Designing a minibinder against a phage gp6-like head-tail connector protein

The site on this phage gp6-like head-tail connector protein posed a problem of mixed chemistry. Its helices presented leucine and aromatic side chains, which favor burial, close to charged and polar groups, which need water or a partner. A helical binder of 64 residues had to accommodate both. All structures and binding effects here were computed, not measured.

Target sequence: MKIAAQDLVPLATIKLHLRVEGDSEDTLIELYAESALAWALWYCDNPKLVEPGDFPASFKSALLLLIGHSYANREAIVTGTIAAELPLAVESLLWSSRDWYGPRDEVRV

Starting binder: SDLLKELEAAKQRVKDAANKIQDDVAKNRGRRGPSREDLEKLQEALAAFPKLHEKYQAEKAAQQ

A model of the two together, with the target as the first chain:
Amino acid sequence: MKIAAQDLVPLATIKLHLRVEGDSEDTLIELYAESALAWALWYCDNPKLVEPGDFPASFKSALLLLIGHSYANREAIVTGTIAAELPLAVESLLWSSRDWYGPRDEVRV
Amino acid sequence: SDLLKELEAAKQRVKDAANKIQDDVAKNRGRRGPSREDLEKLQEALAAFPKLHEKYQAEKAAQQ
Repeated sequence: MKIAAQDLVPLATIKLHLRVEGDSEDTLIELYAESALAWALWYCDNPKLVEPGDFPASFKSALLLLIGHSYANREAIVTGTIAAELPLAVESLLWSSRDWYGPRDEVRV
Repeated sequence: SDLLKELEAAKQRVKDAANKIQDDVAKNRGRRGPSREDLEKLQEALAAFPKLHEKYQAEKAAQQ
């Protein structure tokens, strides 16, 4: 069974992080959450991440940052440059979840 | 009706791209994980959705 983003970061937790009230954006936020999970799984490329218990708190924090980044960038007006450290902070939080020492085909495309 | 259809299609493209990546990671057999192309498809699909969503919400509100 596939992991749903809500199994890792419930919608209510995401909305608290984003400081969003009401439910009119729930579909949009859920898509950002699923997309953030897919990106993080792409980055980690770790087949040992199977059940919710396999995901450390740092992975869940990275998801919240990714969701926040997507949510902030959906607006028509950007009030500043997207912070360069956001990608770095996300990668730092995902470090322990990457498959550094397992068997792996070295060819990636 | 066309806008709702476009919105539903855009939503499904995001879900399909995300599912492809998750499936590839889960089935990693030591040779390939998900490609950068798969990530680009996800990002492209996600970029299209918010603008359509805003337009649809504005239409439902009748006036902006």

Mutations always refer to the binder, and each mutant was made from the running best, initially the starting design.

1. For I21V, the predicted binding verdict was favorable. Ile21, in the binder's first helix, had touched target Ala38 and Trp42, whereas the shorter valine kept only Ala38. Elsewhere, binder Lys11 reached target Thr27 and binder His53 hydrogen-bonded to the backbone of target Ser24, while hydrogen bonds to target Asp45 and Trp42 disappeared. Trimming the side chain perhaps let the helices settle differently. I21V was carried forward.

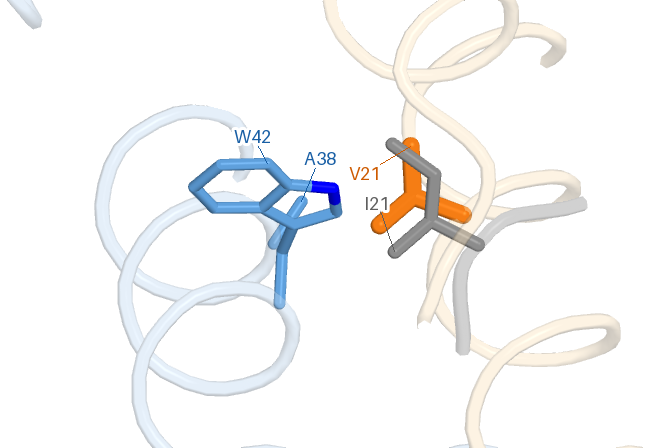
I21V beside target Ala38 and Trp42, with the old side chain gray, the new one orange and target residues blue. Only one of the repeated predictions is pictured each time, with dashes for its possible hydrogen bonds; some don't hold up in repeat predictions, and the text doesn't count them.

2. The L39H/E44Q mutant's predicted grip was far looser than before, and no reliable complex emerged. Leu39, in the binder's second helix, had rested against target Trp39 and Trp42, while binder Glu44 had no consistent partner. Putting polar histidine against the tryptophans was the likelier cause, although the mutations were not separated.

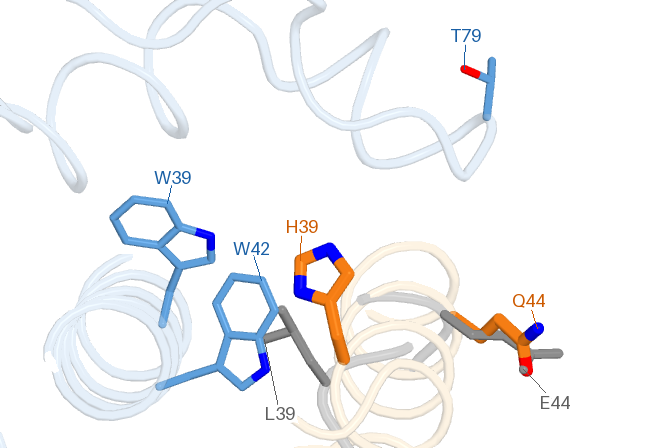
L39H/E44Q with target Trp39, Trp42 and Thr79.

3. Q43W left predicted affinity about level. Binder Gln43 had only grazed target Gly80, Ile82 and Ala83, and tryptophan lay against Ala83 alone. The large ring apparently found little to bury at this edge, and it was not kept.

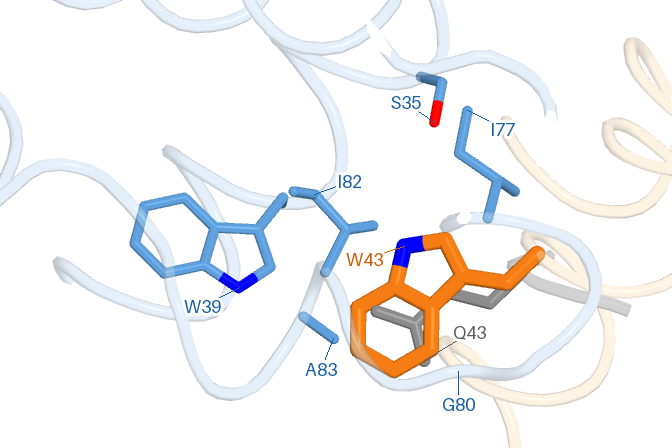
Q43W near target Gly80, Ile82 and Ala83.

4. Between V14Q/L46W and the running best, the predicted advantage went heavily to the running best. Binder Val14 and Leu46 had met target Leu31 from opposite helices, with Leu46 also touching target Tyr32. The mutant could not be placed with confidence. Added polarity at 14, added bulk at 46, or both may have spoiled this hydrophobic cluster.

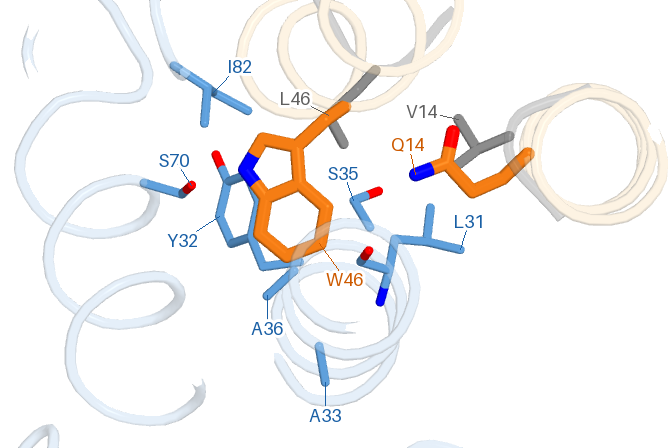
V14Q/L46W laid onto the earlier design's pose, around target Leu31, Tyr32 and Ser35.

5. A18L brought a predicted loss in complex formation. Binder Ala18 had sat just within reach of target Glu34 and Ala38, but the mutant docked differently, with leucine against target Ser61 and Leu64. The original arrangement probably lacked room for a larger side chain, so the new contacts signaled displacement.

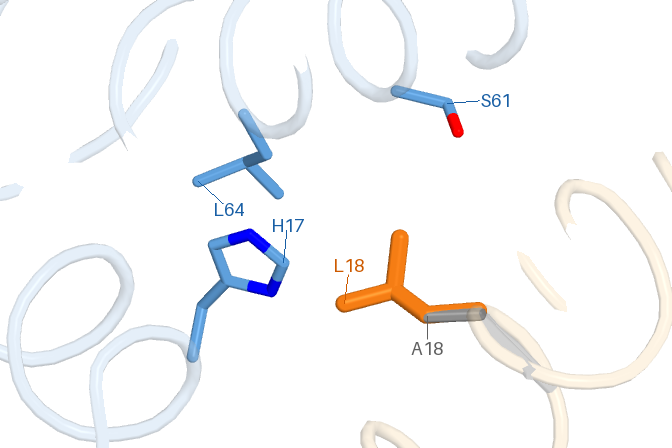
A18L near target His17, Ser61 and Leu64, with the old binder laid onto the new pose.

6. Next to the running best, V25W was predicted to bind far worse. Binder Val25 had nestled against target Leu41 and Trp42. Tryptophan kept Leu41 but traded Trp42 for target Asn46 and Leu49. Binder Ser35 also lost its backbone hydrogen bond to Trp42, and binder Pro34 left target Asp45. The bulky ring may have pried this end of the binder away.

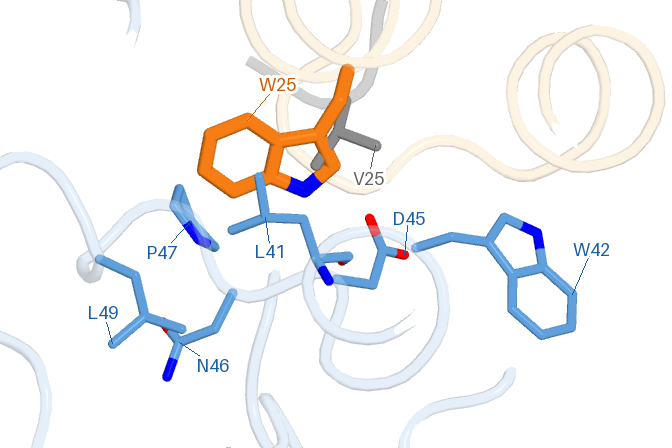
V25W among target Leu41, Trp42, Asn46 and Leu49.

7. The computed verdict on V25N/L39M was neutral. Binder Asn25 touched target Leu41 and hydrogen-bonded to the backbone of target Asn46 and Leu49, while flexible Met39 kept both target tryptophans and added Ala38. Binder Asn28 gained a hydrogen bond to target Asp45. The contacts of binder Pro34 and Ser35 lost in mutant 6 vanished here too, so their loss alone could not explain that result. Gains and losses may have canceled, and neither mutation was kept.

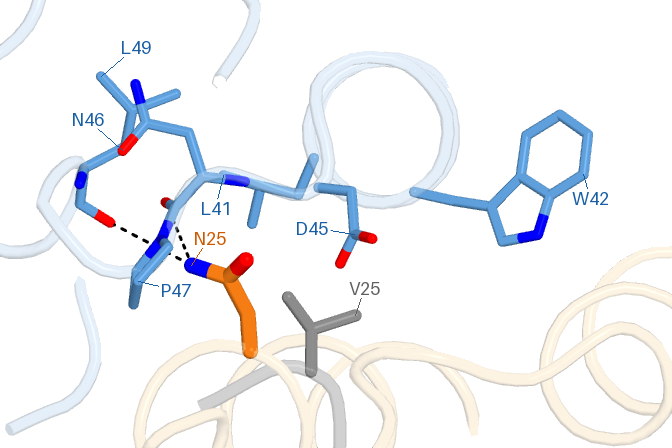
V25N with target Leu41, Trp42, Asn46 and Leu49.

8. With N19Q/L39H, the modelled hold on the target was much weaker, and no dependable pose was found. Binder Asn19 had touched target Lys2, and glutamine was a modest lengthening. Histidine again replaced the leucine facing target Trp39 and Trp42. Its presence in both this mutant and mutant 2 strengthened the suspicion against it, without isolating it.

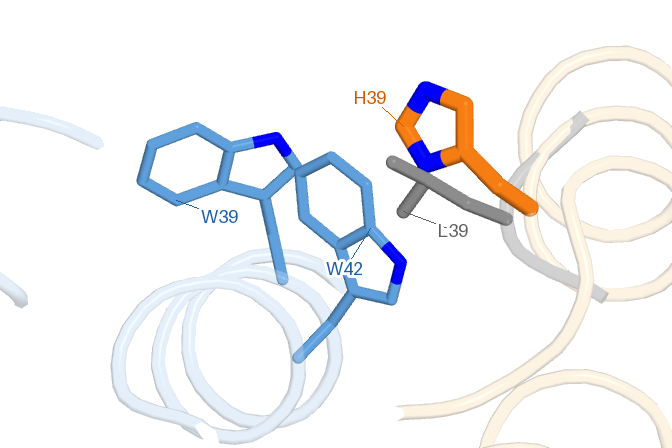
L39H against target Trp39 and Trp42.

9. P50V gave a gain in predicted affinity. Binder Pro50 had touched target Leu28, whereas valine met target Val78. Binder Arg29 gained a hydrogen bond to the backbone of target Pro47, and binder His53 lost its bond to target Ser24. Valine plausibly helped both by reaching another hydrophobic patch and by restoring the backbone NH that proline denies a helix. P50V joined I21V in the running best.

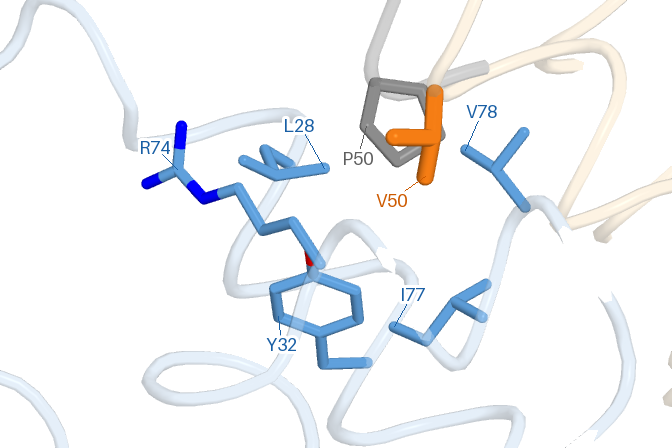
P50V among target Leu28, Tyr32, Arg74 and Val78.

10. Set against V14F, the running best held the predicted advantage. Binder Val14 had touched target Leu31, and phenylalanine extended to target Glu34 and Ser35 as well. The first helix picked up other contacts, but binder Leu42 left Ser35 and binder Arg29 lost its bond to target Pro47. The ring may have crowded polar neighbors and displaced useful packing.

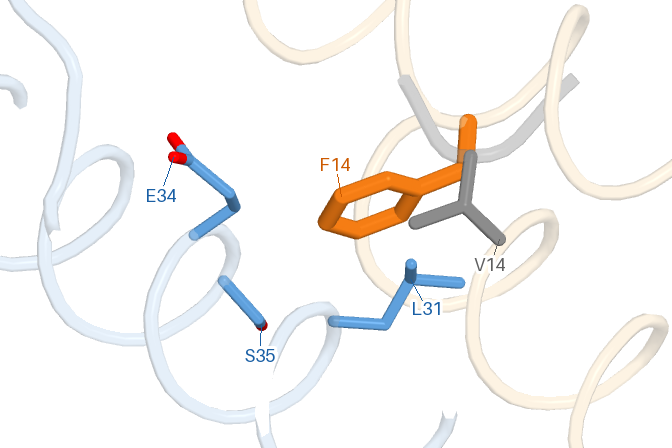
V14F beside target Leu31, Glu34 and Ser35.

11. A18E/Q22E caused a large predicted loss of binding, leaving no trustworthy pose. Binder Ala18 had by now rested on target Glu34, so glutamate there risked both crowding and charge repulsion. Binder Gln22 had touched target Leu41 and hydrogen-bonded to the backbone of target Ile3, and glutamate lacks its amide donor. Either change could have been responsible.

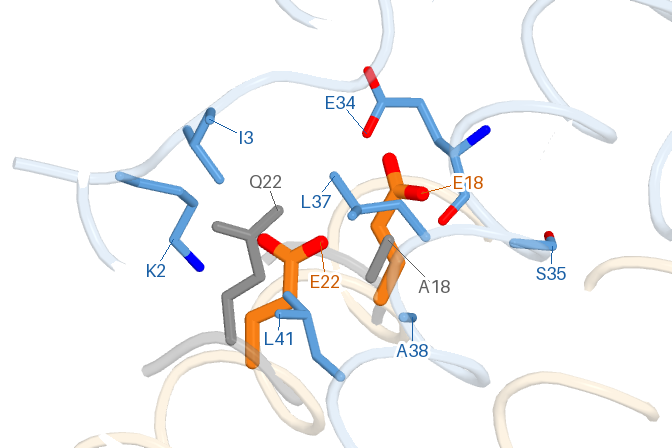
A18E/Q22E near target Ile3, Glu34, Ala38 and Leu41.

12. R32P/P34A was predicted to bind better than the running best. Near the start of the binder's second helix, Arg32 had only brushed target Asp45, while Pro34 lay on target Trp42 and Asp45. Afterward, Pro32 packed against Trp42 and hydrogen-bonded to it through the binder backbone, while Ala34 had no lasting contact. In the binder's loop, Arg29 exchanged its bond to target Pro47 for a salt bridge with Asp45, which the Gly30 backbone also engaged. Moving the proline probably reshaped the turn. Both mutations were carried forward, their contributions unresolved.

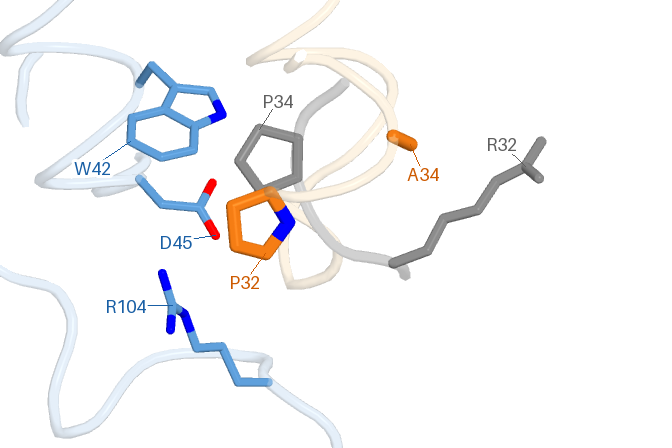
R32P/P34A near target Trp42, Asp45 and Arg104, with the old binder laid onto the new pose.

13. For K15R/L39F, the predicted verdict was unfavorable. Binder Lys15 had skimmed target Leu31, and arginine formed a salt bridge with target Glu30. Phe39 kept leucine's partners, target Trp39 and Trp42, but binder Pro32 lost its hold on Trp42 and binder Glu54 left target Arg74. The rigid ring may have disturbed the turn, though arginine could not be excluded.

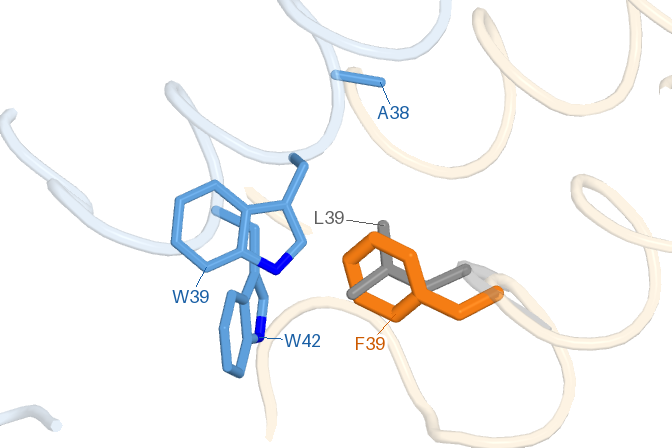
L39F beside target Ala38, Trp39 and Trp42.

14. The K15L mutant's computed grip was about the same as before. Binder Leu15 packed against target Leu31, which lysine had scarcely reached, and binder Arg29 and Gln57 gained hydrogen bonds to the target backbone. Leu31 was already well covered, perhaps leaving little to gain. The mutation was not kept.

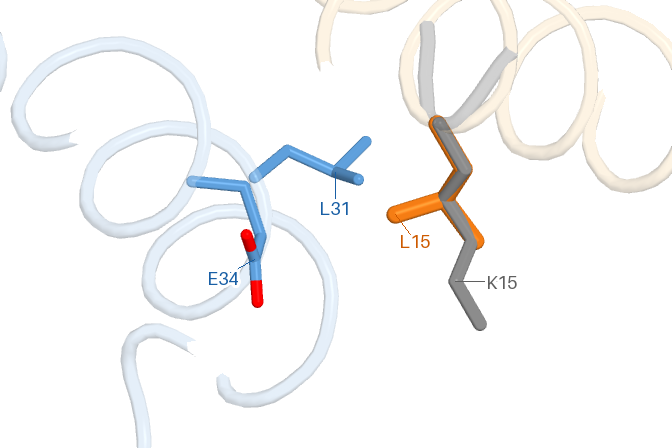
K15L near target Leu31 and Glu34.

15. S35Y lowered predicted affinity. Binder Ser35 had made only slight contact with target Trp42, and tyrosine packed against it. Binder Arg29 gained a salt bridge to target Asp99, but binder Asp23 lost its own to target Lys2. These exchanges did not clearly explain the decline.

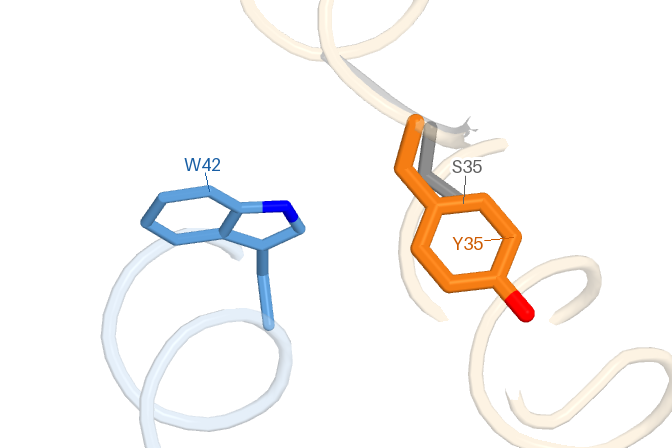
S35Y beside target Trp42.

16. Between L46T and the running best, the prediction favored the running best. Binder Leu46 had spanned target Leu31 and Tyr32. Threonine kept Tyr32 and hydrogen-bonded to target Ser35, but no longer reached Leu31. Binder Ala18 and Glu54 also lost contact with target Glu34 and Arg74, respectively. The hydrogen bond apparently did not repay the lost hydrophobic burial.

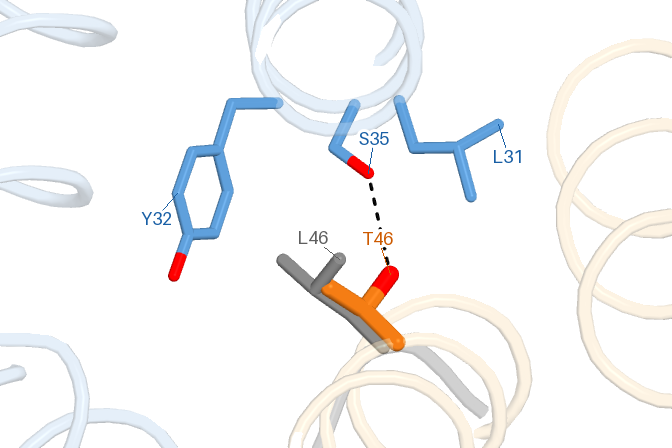
L46T with target Leu31, Tyr32 and Ser35.

The overall best design was I21V/R32P/P34A/P50V. It was predicted to bind far better than the starting design, with a confidently modelled interface.

Final binder: SDLLKELEAAKQRVKDAANKVQDDVAKNRGRPGASREDLEKLQEALAAFVKLHEKYQAEKAAQQ

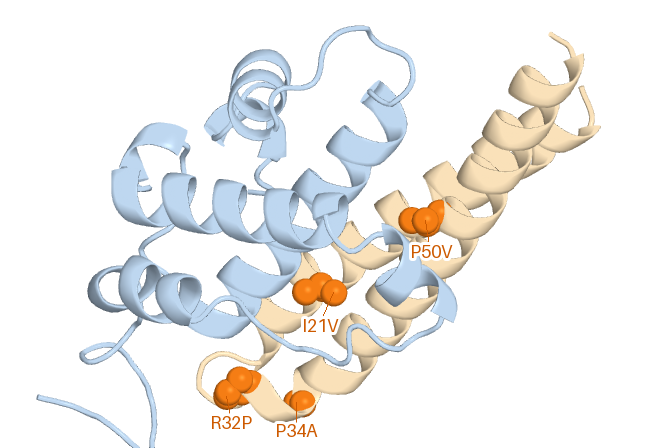
The whole final complex, with the target pale blue, the binder pale orange and side chains that differ from the start as orange spheres.

The predictions favored modestly sized hydrophobic side chains at the center. Binder Val14, Leu46 and Phe49 gathered around target Leu31, while binder Val25, Pro32 and Leu39 met target Trp42. Valine was preferred to isoleucine at binder position 21, facing target Ala38, and to proline at 50, facing target Val78. Position 18 seemed to need a small residue.

Around this core, the favored design used polar groups with specific partners: binder Gln22 with the backbone of target Ile3, binder Asp23 with target Lys2, and binder Arg29 and the Gly30 backbone with target Asp45.

The predictions argued against aromatic bulk at binder positions 14, 25 and 35, leucine at 18 and threonine at 46. Less certainly, because they came in paired mutations, they disfavored histidine or phenylalanine at 39, glutamine at 14, tryptophan at 46 and glutamate at 18 or 22. Larger hydrophobic surfaces at 15 and 43 offered no predicted benefit. In these models, the target rewarded close fit more than added contact.